A tryptophan on a strand of the target, methanesulfonate monooxygenase from Alphaproteobacteria, sits amid a site bordered by loops and a helix. Facing it is a helical minibinder of 94 residues. All structures and outcomes here are computed rather than measured, so any effect on binding may be mistaken.

Target: MSNEEIRNIILLSCNSLDDHDFEGFLNLCVKGFKYTIKVFSPELLKDMVWLEHDYEGLKVLFEELPDHLQRNEKISRQLSYPLVETSAKKIKVTTNFCVYKTDLDGKSSIFCIGNYIDNVCYINNKYFLKERVVHLETRDLGIGLHVPI

Starting binder: SKRSEAIFEIMEEMMELRVEIERTARERLESGEEVNEEGIEEIRRLMAQVSREFSKFSSSGGKSKLDKYIERQYERIMEDGEEFIRKLEELRRR

Folding the sequences together gives this model.
Amino acid sequence: MSNEEIRNIILLSCNSLDDHDFEGFLNLCVKGFKYTIKVFSPELLKDMVWLEHDYEGLKVLFEELPDHLQRNEKISRQLSYPLVETSAKKIKVTTNFCVYKTDLDGKSSIFCIGNYIDNVCYINNKYFLKERVVHLETRDLGIGLHVPI
Amino acid sequence: SKRSEAIFEIMEEMMELRVEIERTARERLESGEEVNEEGIEEIRRLMAQVSREFSKFSSSGGKSKLDKYIERQYERIMEDGEEFIRKLEELRRR
């Protein structure tokens, strides 16, 4: 079923990020991939853009990220069932997430909550991520954000 | 590389300061206080700290994607900070 293949791309993308398999993540993306993190500000009544990358920017980020900043904490995403909406030539997937972190003492906590709005495309009999917009509900992450959520 | 590590350390510090700016702005805007000069001064102080952290960054002659990323992050943090200040100044006029 094509929708299950689409959902599988979303799930694989998240597993890749959890495992720090950044090459695996980028292999699910087209070269024109766009990635954005947005947070709505009720105070300003607008979306604030926290982070923005194209494919090459992400590739450089992943290649240059120091090992010591890839913390000893285990990151683990829990996802809702992805909602797939297909129109003429657009495939939009909405997925709710909760990202957990587990420290070296085995204590798990919530890192952030939000949703992905993904644009998926079909090229040469395969599905790829064309765009991901992360809408964060969590407005205080504590520690600076270095990698895609 | 040592340069990449320094860039990420600077980005981490700037992003932590961004959280403080946003928290300060949110708290002052939600308090309902008519005059918020202390909140504006605190946001300005935090933005000055962001500028000091960013000043540790040195760009290469060819400007890599990482260089452009840290520069863009700095600009966005400062622009958003100014927006919060403008909003607080609107409330202060009352």

Each candidate changes the template, the best binder so far, and is compared with it.

## Positions 26 and 65

The binder's Arg26 lies against target Glu43, near the like charge of Arg139. Its Lys65 pairs with target Asp54 and touches Glu56, Gly57 and Val60. What happens if we change arginine 26 to glutamate and lysine 65 to arginine?

Result: The candidate is predicted to bind worse and is dropped. Arg65 keeps the Asp54 pairing, while Glu26 pairs with target Arg139 but now sits by the like charge of Glu43.

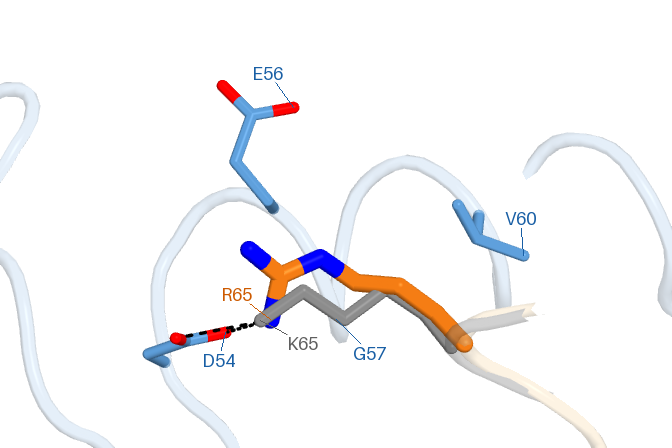
Lysine 65 to arginine, with the old side chain gray, the new one orange, and target Asp54, Glu56, Gly57 and Val60 blue. These views use one predicted model apiece and draw its polar contacts as dashes; the text goes by what most predictions agree on, which may be fewer bonds.

## Position 26 alone

What does arginine 26 to glutamate do by itself, between target Glu43 and Arg139?

Result: Predicted binding is again worse, so Arg26 stays. Glutamate seems only to trade one repulsion for another, and the salt bridge from binder Glu12 to target Arg71 disappears too.

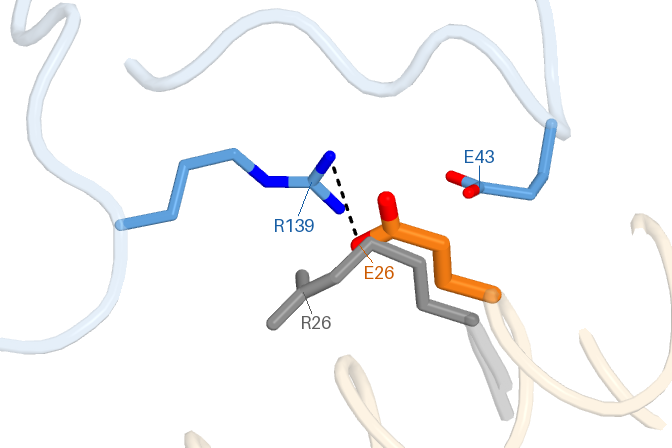
Arginine 26 to glutamate, beside target Glu43 and Arg139.

## Positions 8 and 84

The binder's Phe8 rests among target Leu61, Glu64, Leu65, Pro66, Leu69 and His146, and its Phe84 covers target Leu44 and Met48. What follows from phenylalanine 8 to proline and phenylalanine 84 to glutamine?

Result: This pair is predicted to bind far worse and is discarded. The binder has no reliable placement. Proline may disrupt the first helix, and glutamine may suit a greasy patch poorly.

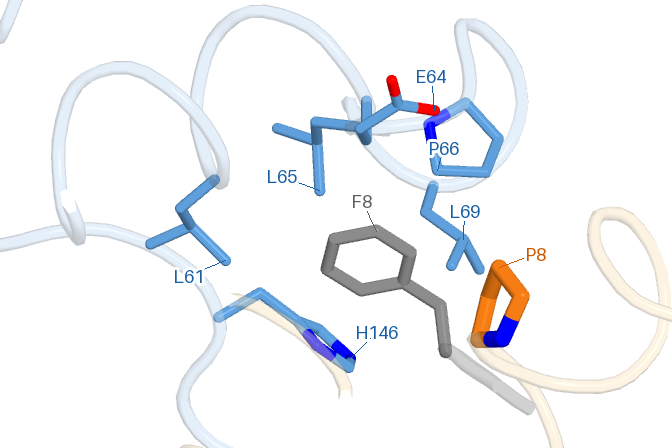
Phenylalanine 8 to proline, laid onto the earlier pose near target Leu61, Glu64, Leu65 and Pro66.

## Positions 8 and 18

The binder's Arg18 lies on target Trp50 and hydrogen-bonds to the backbone of Val49 and Trp50. Suppose we change arginine 18 to phenylalanine and, by target Leu61, phenylalanine 8 to isoleucine?

Result: Predicted binding is about the same, and the template stands. The binder shifts, with Ile8 on target Val60, Leu61 and Glu64, and Phe18 on Met48 and Trp50. New nonpolar contact may offset the lost hydrogen bonds.

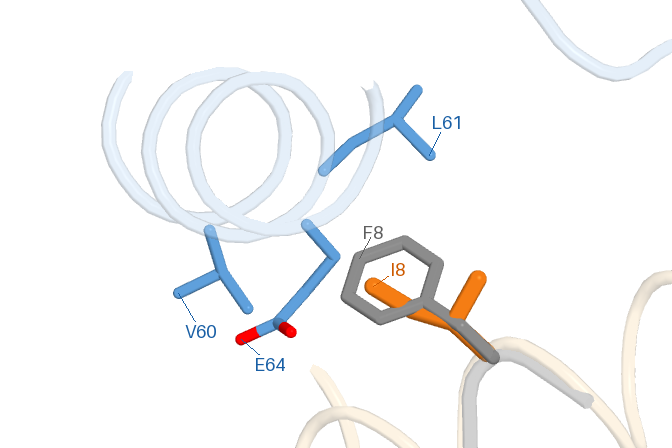
Phenylalanine 8 to isoleucine, with the old binder laid onto the new pose by target Val60, Leu61 and Glu64.

## Positions 8, 23, 83 and 87

Binder Phe8 sits by target Leu61, Arg23 pairs with target Asp140, Glu83 pairs with target Lys46, and both Glu83 and Lys87 touch target Leu44. What of phenylalanine 8 to tyrosine, arginine 23 to aspartate, glutamate 83 to tryptophan and lysine 87 to tyrosine?

Result: The set is predicted to bind far worse and is abandoned. No trustworthy complex emerges. Asp23 could repel target Asp140, but no single change can be blamed.

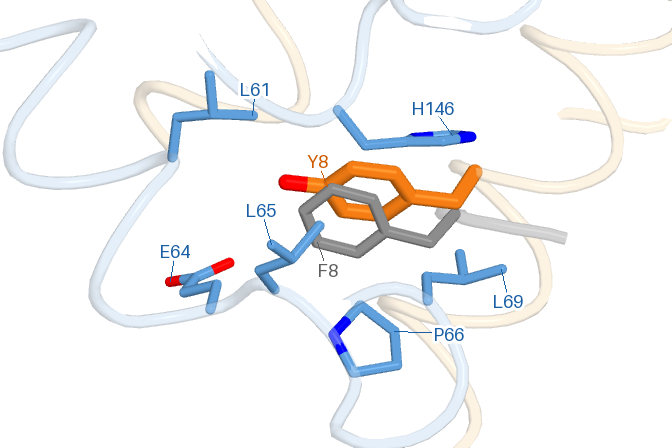
Phenylalanine 8 to tyrosine, near target Leu61, Leu65, Pro66 and His146.

## Positions 76 and 84

Binder Arg76 touches target Val49, hydrogen-bonds to its backbone and pairs with Glu52. How does arginine 76 to threonine fare alongside phenylalanine 84 to methionine, over target Leu44 and Met48?

Result: Much worse binding is predicted, so neither is kept. Thr76 only grazes target Val49, while Met84 retains both neighbors. Losing the ring at 84 may matter, but the changes cannot be separated.

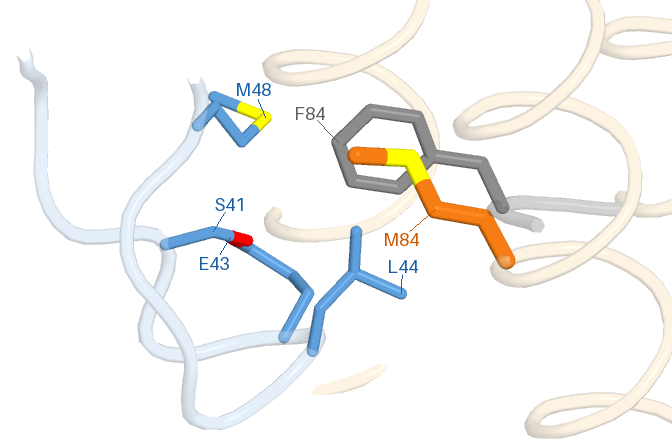
Phenylalanine 84 to methionine, with target Ser41, Glu43, Leu44 and Met48.

## Position 83

Binder Glu83 lies against target Leu44 and Lys46, forming a salt bridge with the latter. What does glutamate 83 to leucine do?

Result: It is predicted to bind better and becomes the template. Leu83 touches the same residues, probably suiting Leu44 and the hydrocarbon stem of Lys46. Binder Met15 and Val19 also come to rest on target Trp50.

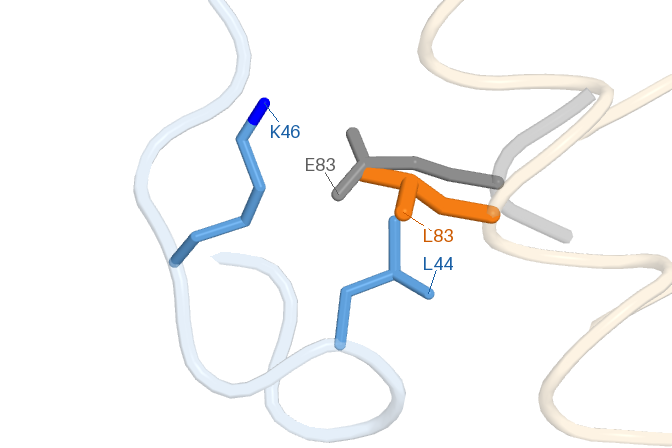
Glutamate 83 to leucine, against target Leu44 and Lys46.

## Position 26 in a new setting

Binder Arg26 now pairs with target Asp140, still near Arg139. How does arginine 26 to glutamate fare here?

Result: This time the candidate is predicted to bind far worse, and Arg26 remains. Glu26 pairs with target Arg139 but gives up Asp140 and approaches Glu43. These acidic neighbors apparently favor a positive side chain.

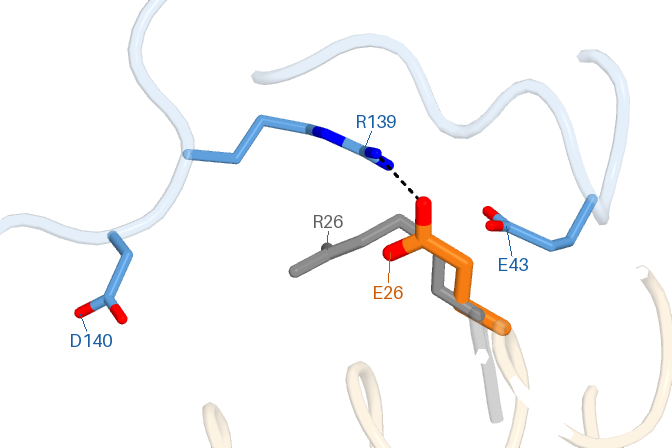
Arginine 26 to glutamate, among target Glu43, Arg139 and Asp140.

## Positions 15, 65, 69 and 83

Binder Met15 touches target Trp50, Lys65 pairs with target Asp54, Tyr69 meets target His53, and Leu83 covers target Leu44 and Lys46. What comes of methionine 15 to isoleucine, lysine 65 to methionine, tyrosine 69 to arginine and leucine 83 to glutamate?

Result: Predicted binding is far worse, and the template holds. Without a dependable pose, contacts cannot explain the loss, though undoing Leu83 plausibly contributes.

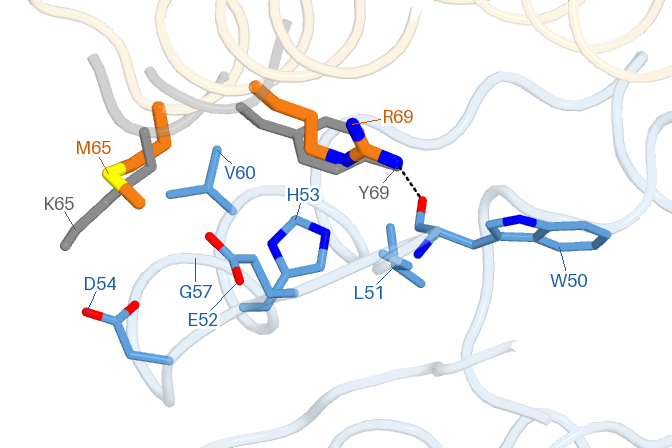
Tyrosine 69 to arginine and lysine 65 to methionine, near target His53, Asp54, Gly57 and Val60.

## Position 76

Binder Arg76 still touches target Val49 and pairs with Glu52. What about arginine 76 to leucine?

Result: Better binding is predicted, and Leu76 enters the template. It keeps the contact with target Val49 and loses the salt bridge. Exposed charge pairs often contribute little, which may be true here.

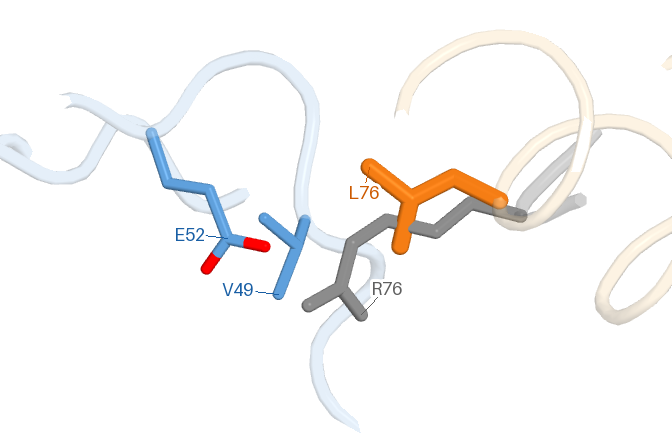
Arginine 76 to leucine, beside target Val49 and Glu52.

## Positions 18 and 80

Binder Arg18 hydrogen-bonds to the backbone of target Val49 and Trp50, while binder Asp80 pairs with target Lys46 and touches Met48. What if we change arginine 18 to lysine and aspartate 80 to leucine?

Result: The pair is predicted to bind much worse and is set aside. Lys18 still touches target Trp50, and Leu80 target Met48, but the hydrogen bonds and salt bridge are gone. Either loss could be responsible.

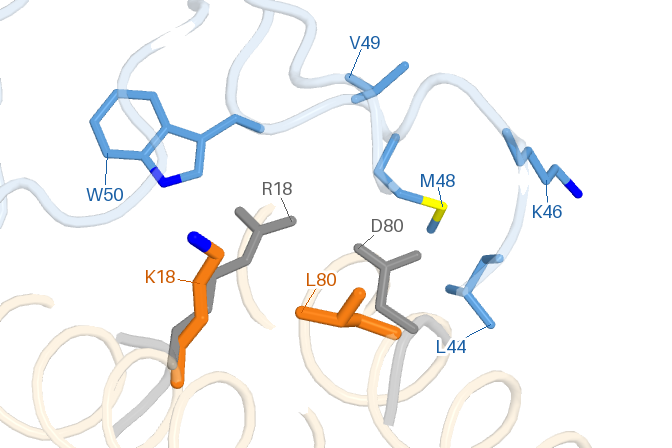
Aspartate 80 to leucine and arginine 18 to lysine, near target Lys46, Met48, Val49 and Trp50.

## Positions 8, 58, 76 and 84

Binder Phe8 touches target Leu61, Glu64, Leu65 and Pro66, Leu76 meets target Val49, Phe84 covers target Leu44 and Met48, and Ser58 has no lasting contact. What follows from phenylalanine 8 to isoleucine, serine 58 to isoleucine, leucine 76 to asparagine and phenylalanine 84 to tyrosine?

Result: Together they are predicted to bind better, and all carry forward. Ile8 keeps target Leu61 and Glu64, Ile58 makes no stable contact, and Asn76 brushes target Val49 and Glu52. Tyr84 keeps its neighbors and adds hydrogen bonds to target Ser41 and Arg139, a plausible but unisolated source of the gain.

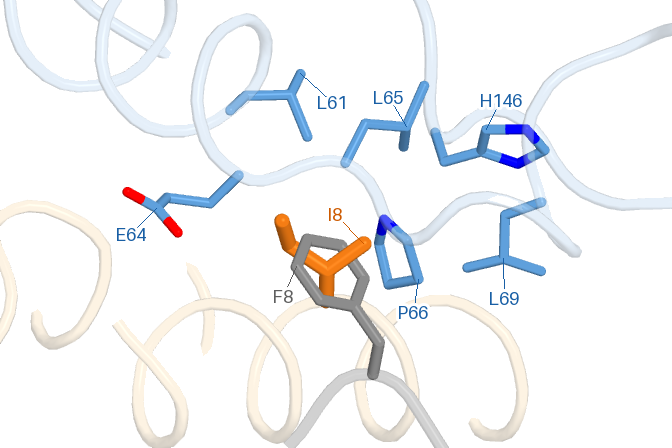
Phenylalanine 8 to isoleucine, near target Leu61, Glu64, Leu65 and Pro66.

## Position 12

Binder Glu12 lies against target His146 and hydrogen-bonds to it. What does glutamate 12 to aspartate do?

Result: Predicted binding is essentially unchanged, so Glu12 stays. The shorter Asp12 keeps the hydrogen bond, which may be enough.

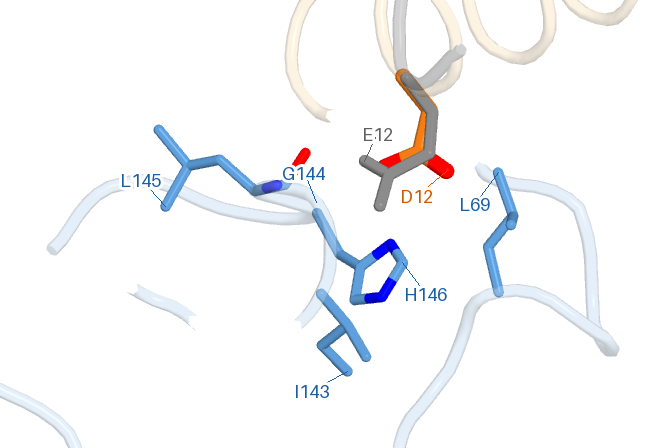
Glutamate 12 to aspartate, near target Leu69, Leu145 and His146.

## Positions 19 and 30

Binder Val19 touches target Trp50, and binder Glu30 sits near the like charge of target Glu43. How do valine 19 to leucine and glutamate 30 to arginine fare?

Result: This candidate is predicted to bind better and takes over as the template. Leu19 spans target Trp50 and Gly144, while Arg30 finds no regular partner. Binder Arg23 gains a hydrogen bond to the backbone of target Gly142, and Arg26 pairs with target Asp140. Fuller packing, relieved repulsion or both may be responsible.

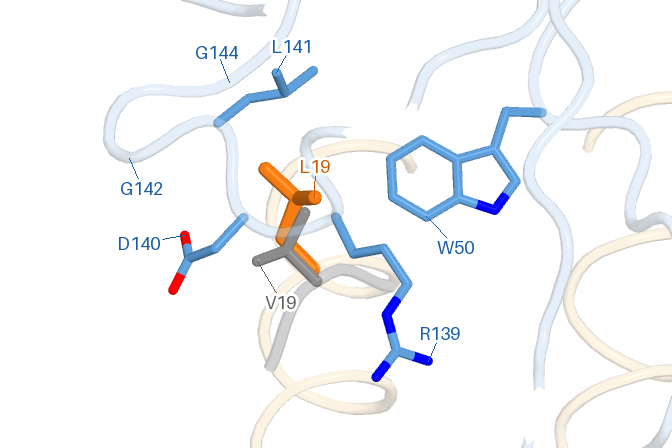
Valine 19 to leucine, with target Trp50, Asp140, Gly142 and Gly144.

## Position 68

Binder Lys68 forms a salt bridge with target Asp54. What about lysine 68 to histidine?

Result: The prediction shows little difference, and Lys68 is retained. His68 makes no persistent contact, suggesting the bridge adds little.

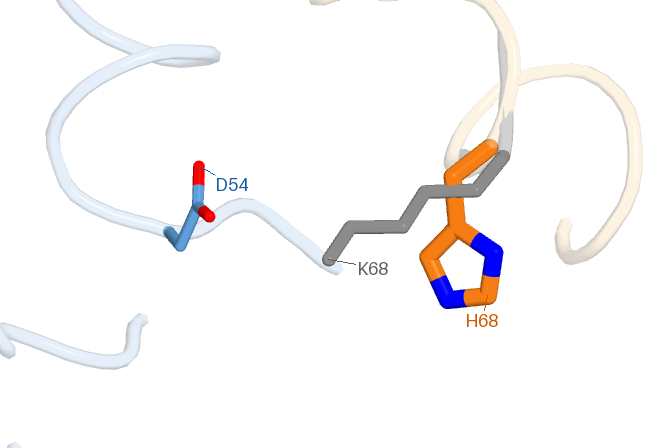
Lysine 68 to histidine, beside target Asp54.

## Position 12 again

With binder Glu12 still hydrogen-bonded to target His146, what does glutamate 12 to serine do?

Result: It is predicted to bind about as well, and the template stays. Ser12 keeps the hydrogen bond and touches target Leu69, so charge appears unnecessary here.

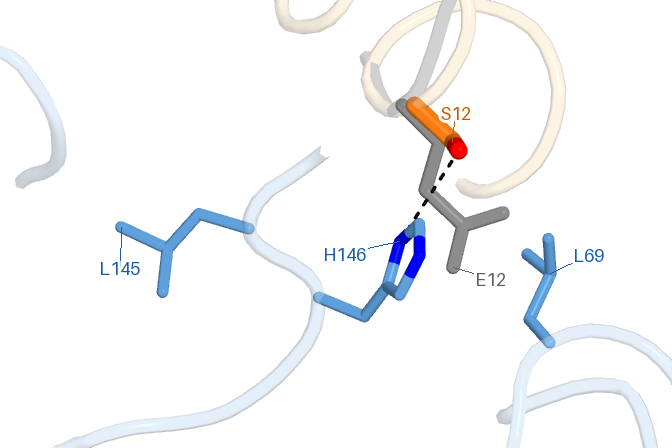
Glutamate 12 to serine, near target Leu69, Leu145 and His146.

## What the target wants

The best design carries Ile8, Leu19, Arg30, Ile58, Asn76, Leu83 and Tyr84. It is predicted to bind far better than the start, with a confidently modelled interface.

Final binder: SKRSEAIIEIMEEMMELRLEIERTARERLRSGEEVNEEGIEEIRRLMAQVSREFSKFISSGGKSKLDKYIERQYENIMEDGELYIRKLEELRRR

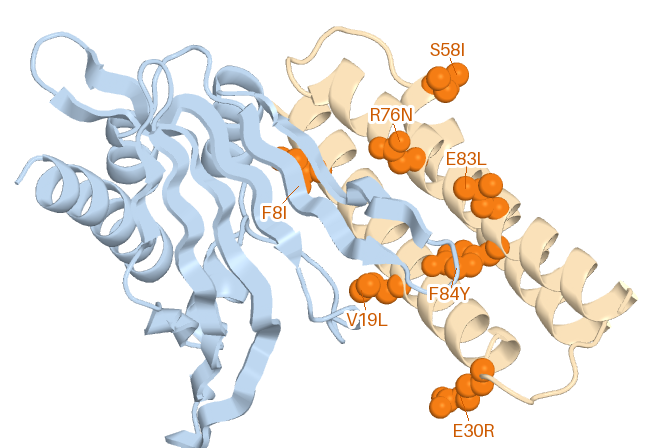
The final complex, with the target pale blue, the binder pale orange and side chains that differ from the start as orange spheres.

The predictions favor nonpolar cover for target Trp50, from binder Met15 and Leu19, with Arg18 reaching the strand's backbone. At target Leu44, Lys46 and Met48 they favor binder Leu83, whose benefit is isolated, beside an aromatic ring at 84 and aspartate at 80. Binder position 8 accepts phenylalanine or isoleucine against target Leu61, and arginines at 23 and 26 suit the loop around target Asp140.

Binder position 12 accepts glutamate, aspartate or serine as a hydrogen-bond partner for target His146, while the salt bridges from binder positions 68 and 76 look dispensable. The clearest thing to avoid is glutamate at 26. Proline or tyrosine at 8, aspartate at 23, a nonaromatic residue at 84, and Lys18 with Leu80 are also suspect, though each is seen only in combination.